# Fitting a nanobody to the charged and nonpolar faces of a prolyl isomerase

How does one small binder satisfy charged loops and a greasy hollow at once? This site on a peptidyl-prolyl cis-trans isomerase from the fish group Protacanthopterygii offers adjacent arginines, an aspartate, exposed backbone and a cluster of nonpolar side chains, each calling for different chemistry. Every structure and binding effect described here is computed, and none is measured.

Target sequence: MADAEDEKLPSGWEKRMSRSSSRVYYFNHITNASQWERPVGSGDGSGEPDKVRCSHLLVKHSQSRRPSSWREENITRSKEEALDLIQKYIEQMQSGEEEFEALASQFSDCSSARNGGDLGLFGRGQMQKPFEDASFALKVGDMSGPVFTDSGVHVILRTG

Starting nanobody: EVQLVESGGGLVQTGDSLRLSCAASGSDFSRLDLAWFRQAPGKQRELVARVTYRGTTDYADFAKVRFTISRDTAKQTVYLQMSSLRPEDTAVYYCAVLEGPFIYWGQGTQVTVSS

Backbone model:
Amino acid sequence: MADAEDEKLPSGWEKRMSRSSSRVYYFNHITNASQWERPVGSGDGSGEPDKVRCSHLLVKHSQSRRPSSWREENITRSKEEALDLIQKYIEQMQSGEEEFEALASQFSDCSSARNGGDLGLFGRGQMQKPFEDASFALKVGDMSGPVFTDSGVHVILRTG
Amino acid sequence: EVQLVESGGGLVQTGDSLRLSCAASGSDFSRLDLAWFRQAPGKQRELVARVTYRGTTDYADFAKVRFTISRDTAKQTVYLQMSSLRPEDTAVYYCAVLEGPFIYWGQGTQVTVSS
């Protein structure tokens, strides 16, 4: 069966090669998500919704706009350390070891941690651009990779 | 809830200077992170400059040389000083408060730069 020529990846997705295994995987440059499985299209093609509902887990760092949170008055970790933490949380969620809401409640540097990371519904124009773009590019139920804003490093879960 | 009112826009000529003002009310100004954005016809809204509650500033590349953001806590006002204006600077300029991932917008003020 021919497979490479006749299929176009959904918006934002590109095929990549694993350096260590020679195995193909897929990366989304809008959400920074990676997966082994070929992504499927957005469904019926009904277009972008007016609003989405997302949760997030934020890890701040020393270069964040406000390097403090309910967890820590003076955040000193580096941007690289914040990214490493976000990657660890993503791996824990992808493996099934941890739930998004549980990790967000414990470790997010955003006040939304009190509600499992839930930010409620929002439309375009209401969030910083990298966060907005990633949120609107996710399918319901899907999780981003690391997303950078001036607040810090996020992982985003679309819940509606 | 914070309310933002921009002023100081208008019609100017290429090369002119213009100072935009944004009065903030309904919140403790000393705790706000503030920004200016602009939206030219047919384009997406883009960051011009921001200033944190501690006074740290950051600028878009196009604004770094010609524009200055500042804040005056006593007057509860954030400013955008624009110099050497060009027709490309024609846009609606918006004051904003940044809070976590959220942005709260003012109504905007029109700046038009004629040739």

Numbering runs sequentially along each chain, without an antibody scheme.

In the starting model, the binder's Asp33 forms salt bridges with the target's Arg65 and Arg66, and the binder's Arg50 pairs with the target's Asp150. CDR3 lies along the target's Gln126 to Gln128, with framework Trp105 hydrogen bonding to the backbone of the target's Gly125. Each variant is compared with the working design, the best up to that point. Substitutions always refer to the binder.

## The arginine pair and the CDR3 contacts

The first variant carries R31K, and predicted binding declines. The binder's Arg31 meets the target's Arg66 through a backbone hydrogen bond. Lysine keeps both the backbone and the charge, yet the model cannot place this variant reliably, and the contacts do not say why.

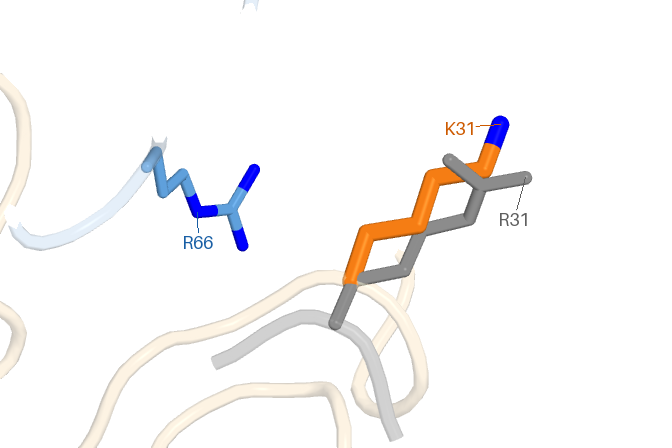
R31K near the target's Arg66, with the old side chain gray, the new one orange and target residues blue. In every panel, a dashed line is a polar contact in that particular model; the text counts only contacts that most of the models share.

The predicted effect of D33K, F102Y and I103V together is detrimental, and no dependable complex emerges. Lysine puts a positive charge where Asp33 paired with the target's arginines, which plausibly repels them. But tyrosine also adds a hydroxyl to the ring touching the target's Leu119 and Met127, and valine shortens the side chain against Met127 and Gln128, so the cause cannot be isolated.

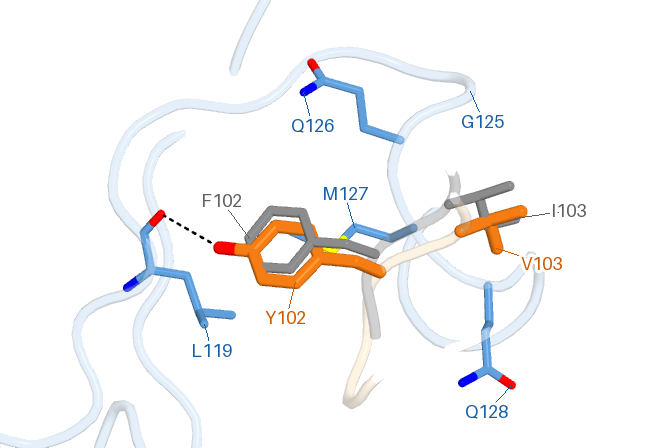
I103V and F102Y beside the target's Leu119 and Gly125 to Gln128.

With L98Y, modelled affinity falls below that of the working design. The binder's Leu98 rests against the target's Arg65 and hydrogen bonds to it through the backbone. Tyrosine can stack with arginine, but here its larger ring may not fit; the variant's pose is too uncertain to tell.

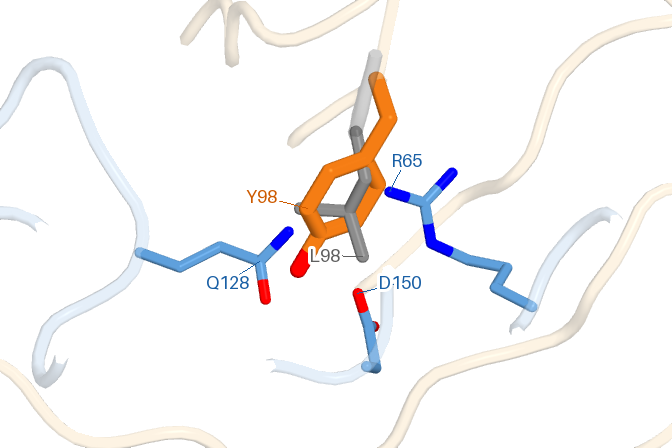
L98Y overlaid on the earlier pose, near the target's Arg65, Gln128 and Asp150.

Introducing R31Q, P101A and F102I is predicted to loosen binding, and leaves the binder's placement unresolved. Glutamine removes a charge near the target's Arg66. Alanine shrinks the proline nestled among the target's His56, Met127 and Phe131, while isoleucine replaces the ring against Leu119. Lost nonpolar contact could contribute, though the three effects are entangled.

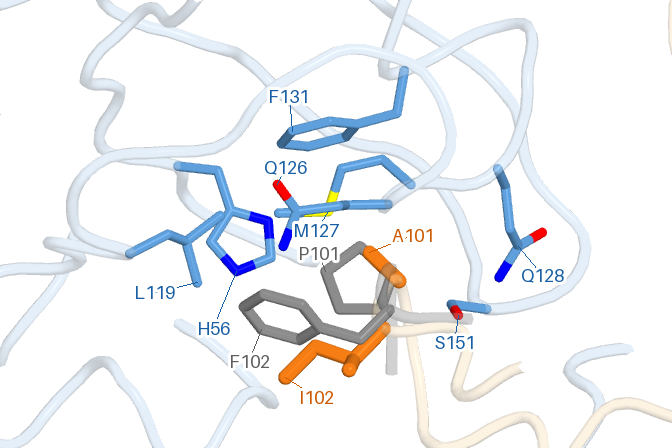
P101A and F102I overlaid on the earlier pose, with the target's His56, Leu119, Met127 and Phe131.

With R31Y, the binder is expected to hold the target less tightly. An aromatic ring might lie against the target's Arg66, but no trustworthy pose supports that, or shows whether the original backbone bond survives.

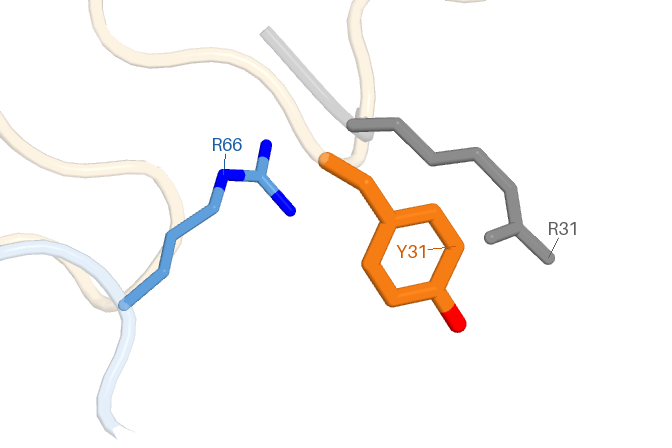
R31Y overlaid on the earlier pose, beside the target's Arg66.

The next variant combines E99G, F102Y and I103T, and computed binding worsens, with no settled arrangement. The binder's Glu99 only grazes the target's Arg65, but glycine removes a nearby negative charge and makes the loop more flexible. The other substitutions bring hydroxyls to side chains that touched the target's Met127, possibly a poor match for its nonpolar surface.

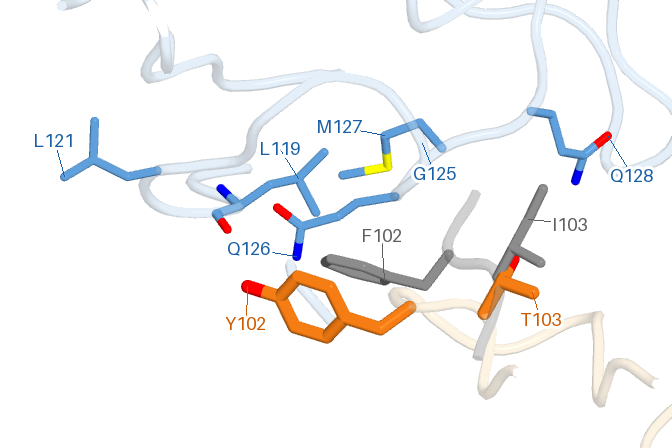
F102Y and I103T overlaid on the earlier pose, near the target's Leu119, Met127 and Gln128.

## CDR1 and the neighbouring loops

L32S, R50I and F102I together have an unfavorable predicted effect on affinity. The binder's Leu32 has only a glancing contact with the target's Arg66, whereas Arg50 makes a salt bridge to the target's Asp150 that isoleucine cannot form. That loss is a reasonable suspect, but the ring at 102 goes too, and the model offers no reliable complex.

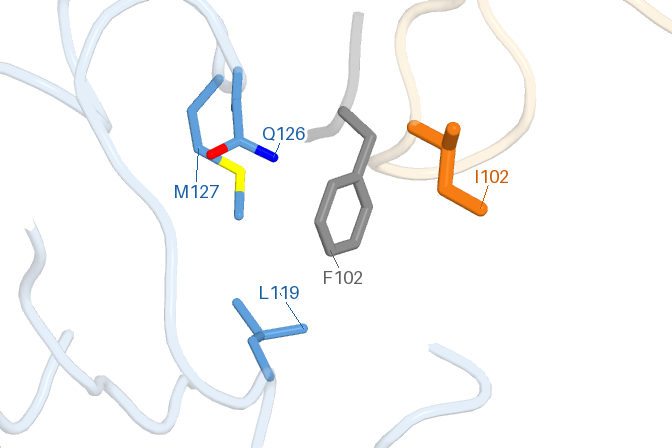
F102I overlaid on the earlier pose, beside the target's Leu119, Gln126 and Met127.

R31H leaves predicted affinity diminished. Histidine is shorter than arginine and mostly neutral, but neither property obviously matters to a backbone bond with the target's Arg66. The pose becomes uncertain for reasons the contacts do not reveal.

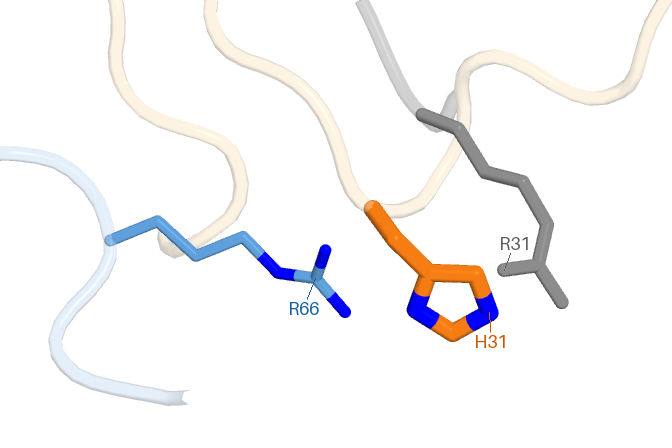
R31H next to the target's Arg66.

Built into the working design, R31Q, L32N and Y53S weaken modelled binding, and the docking becomes unreliable. All three positions border the target's Arg66. Serine gives up the tyrosine ring that leans on it, while asparagine makes position 32 polar and might disturb CDR1.

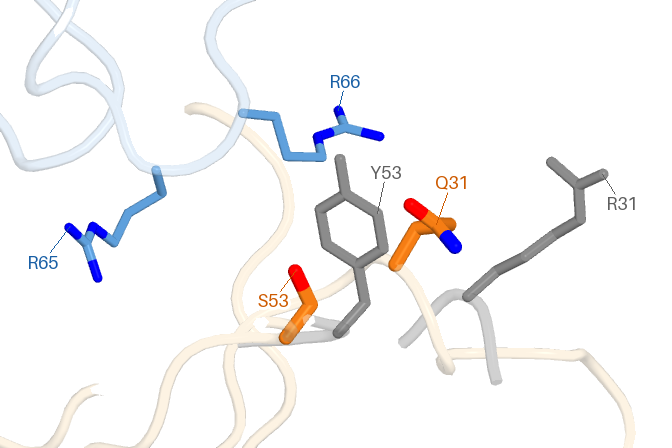
R31Q and Y53S near the target's Arg65 and Arg66.

With R31Q alone, the binder is again expected to bind less well and has no well-defined pose. Removing a positive charge beside the target's Arg66 sounds helpful, but brings no benefit here. This substitution could therefore have contributed to both earlier combinations containing it.

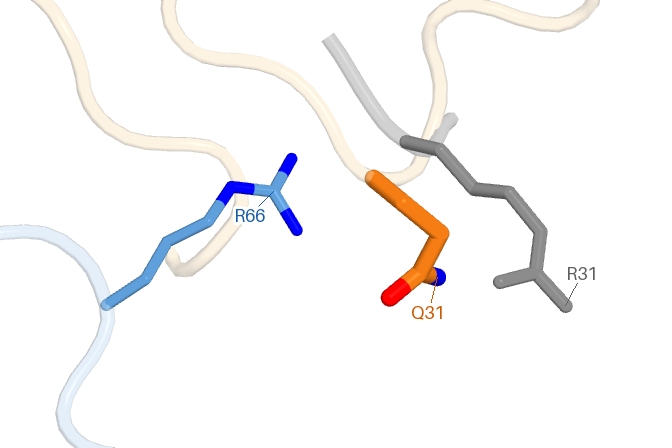
R31Q overlaid on the earlier pose, beside the target's Arg66.

## The tip of CDR3

L32Q, E99Q and G100W come next, and the predicted outcome is a decline, without a credible complex. The two glutamines replace residues that only brush the target's arginines. The binder's Gly100, however, sits close enough for its backbone to hydrogen bond with the target's Arg65, Gln128 and Ser151. Tryptophan may be too bulky there, though it is never tested alone. The starting sequence remains the working design.

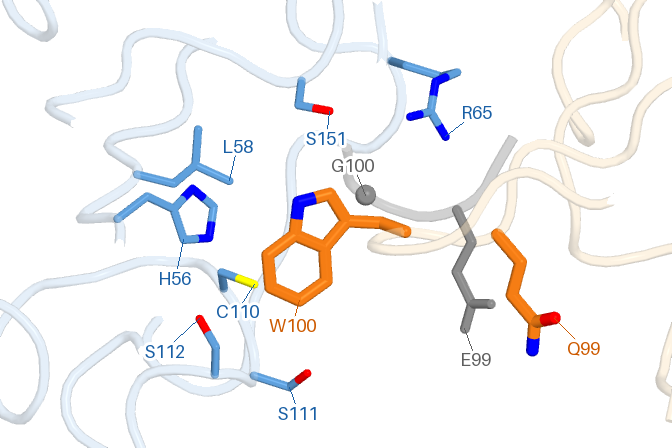
G100W and E99Q overlaid on the earlier pose, with the target's His56, Arg65 and Ser151 among the residues drawn.

The predicted effect of P101T on affinity is strongly beneficial. Threonine keeps proline's backbone hydrogen bond to the target's Gln128 and its contact with Phe131, while the contacts with His56 and Met127 drop away. So added contact does not explain the gain. Threonine may let the loop settle more comfortably while still offering a methyl group to the hollow. P101T is carried forward into the working design.

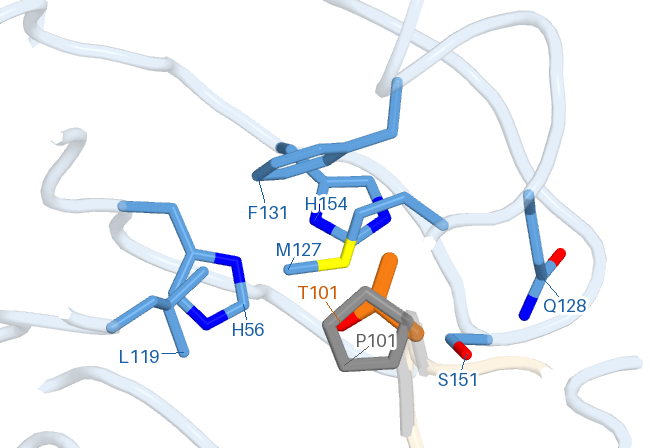
P101T among the target's His56, Met127, Gln128, Phe131 and His154.

F102V leaves modelled affinity far below that of this new working design. The binder's Phe102 spans the target's Leu119 and Met127, and valine may be too short to do so. No convincing pose remains.

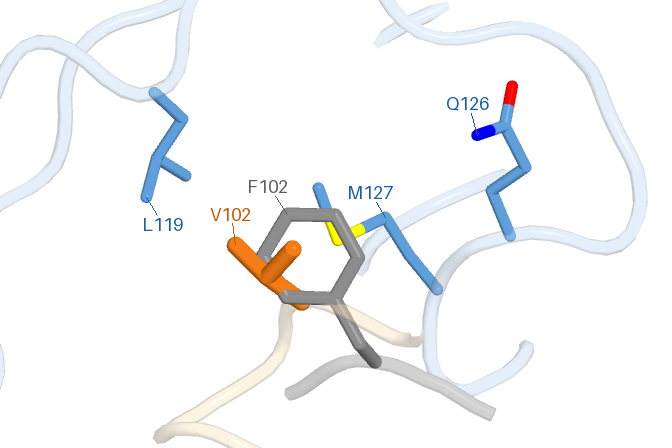
F102V beside the target's Leu119, Gln126 and Met127.

F102L is also predicted to loosen binding sharply, with the binder's position left in doubt. Leucine is longer than valine and comfortably nonpolar, so greasiness alone seems insufficient at the target's Leu119 and Met127. Reach or a flat shape may matter more.

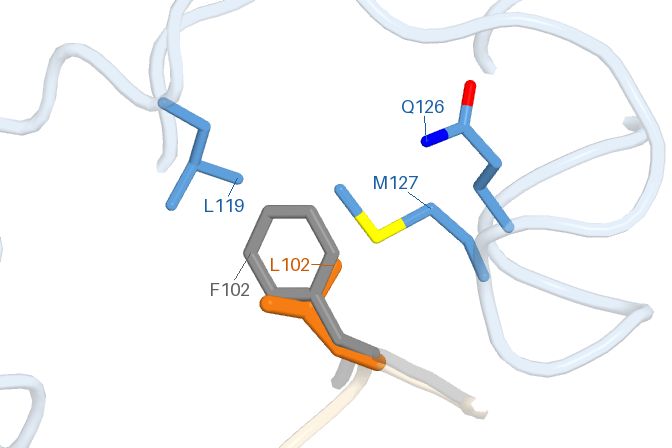
F102L overlaid on the earlier pose, near the target's Leu119, Gln126 and Met127.

## Around Arg65, Arg66 and Leu119

With D33S, the binder is expected to bind much more weakly, and the model finds no stable placement. Serine is small and can hydrogen bond, but cannot replace the salt bridges to the target's Arg65 and Arg66. This points to the importance of the negative charge.

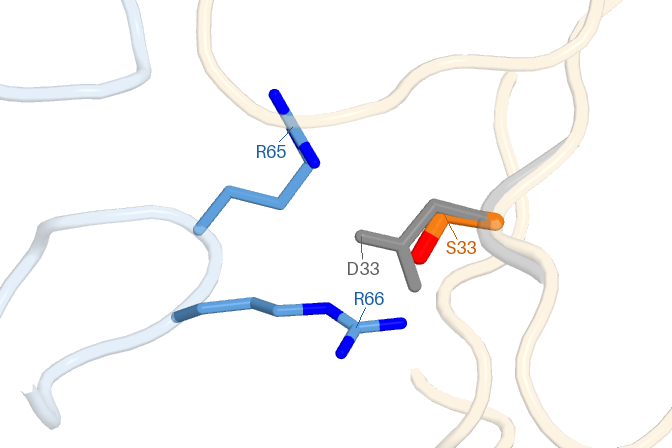
D33S overlaid on the earlier pose, facing the target's Arg65 and Arg66.

Another variant carries D33Y, and predicted binding again drops steeply, with no reliable pose. Tyrosine offers the target's arginines an aromatic face but no charge. Since small and large neutral residues both fare badly, the missing carboxylate is the simplest explanation.

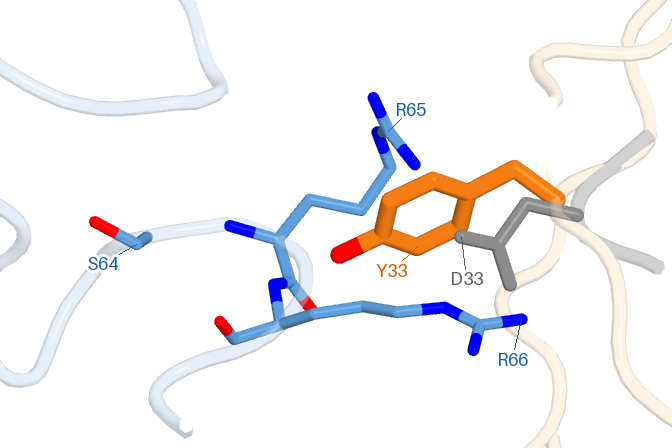
D33Y overlaid on the earlier pose, near the target's Ser64, Arg65 and Arg66.

The computed effect of R31K, T56V and F102R together is beneficial. Lys31 retains the backbone bond to the target's Arg66, and position 56 makes no lasting target contact as either threonine or valine. Arg102 still lies against the target's Met127, and trades the nonpolar contact with Leu119 for a hydrogen bond to its backbone. The binder's Thr101 also gains contacts with the target's Gln128 and His154.

Arginine's long stem and flat, polar tip may provide reach that valine and leucine lack. Still, no variant isolates F102R, and R31K lowered predicted binding on the starting sequence, so the credit belongs to the set. All three are carried forward.

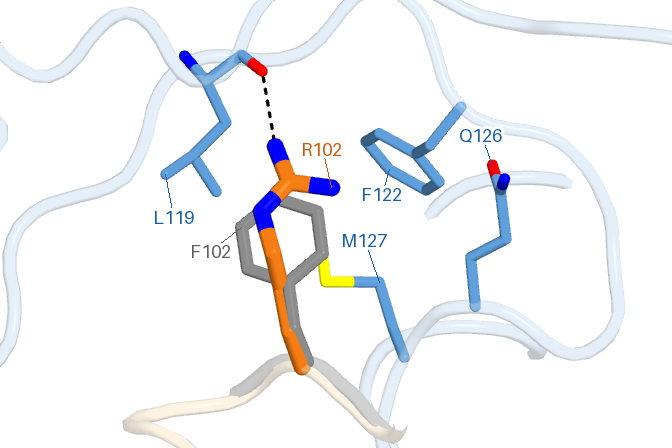
F102R beside the target's Leu119, Phe122, Gln126 and Met127.

## The whole interface

The best design overall combines R31K, T56V, P101T and F102R. Its predicted binding is far better than the start's, although the modelled interface is only moderately confident.

Final nanobody: EVQLVESGGGLVQTGDSLRLSCAASGSDFSKLDLAWFRQAPGKQRELVARVTYRGVTDYADFAKVRFTISRDTAKQTVYLQMSSLRPEDTAVYYCAVLEGTRIYWGQGTQVTVSS

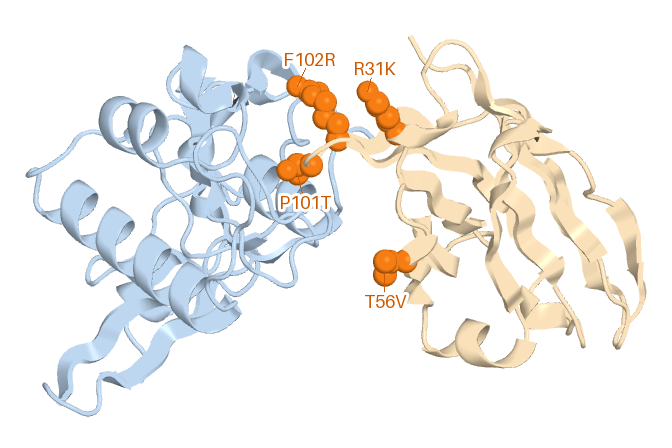
The final complex, with the target pale blue, the binder pale orange and side chains that differ from the start as orange spheres.

## What this target wants

At the target's Arg65 and Arg66, the predictions favor aspartate at binder position 33, flanked by Thr52, Tyr53 and Leu98. They disfavor serine or tyrosine at 33 and tyrosine at 98. The binder's Arg50 keeps its salt bridge to the target's Asp150, despite lying near the like-charged Arg65 in the final model. Position 31 is sensitive for unclear reasons: every lone replacement of arginine lowers predicted binding, and lysine appears in an improved design only alongside other substitutions.

Along CDR3, the predictions favor keeping the backbone hydrogen bonds of Gly100, Thr101 and Ile103, with Trp105 bonding to the target's Gly125. Threonine at 101, facing the target's Phe131, is the clearest single gain. Position 102 appears to need a long or flat side chain against the target's Met127, either phenylalanine or, in the final combination, arginine; valine and leucine are strongly disfavored. Bulk at 100 and smaller or more polar residues at 103 also look unpromising, though that evidence comes only from combined substitutions.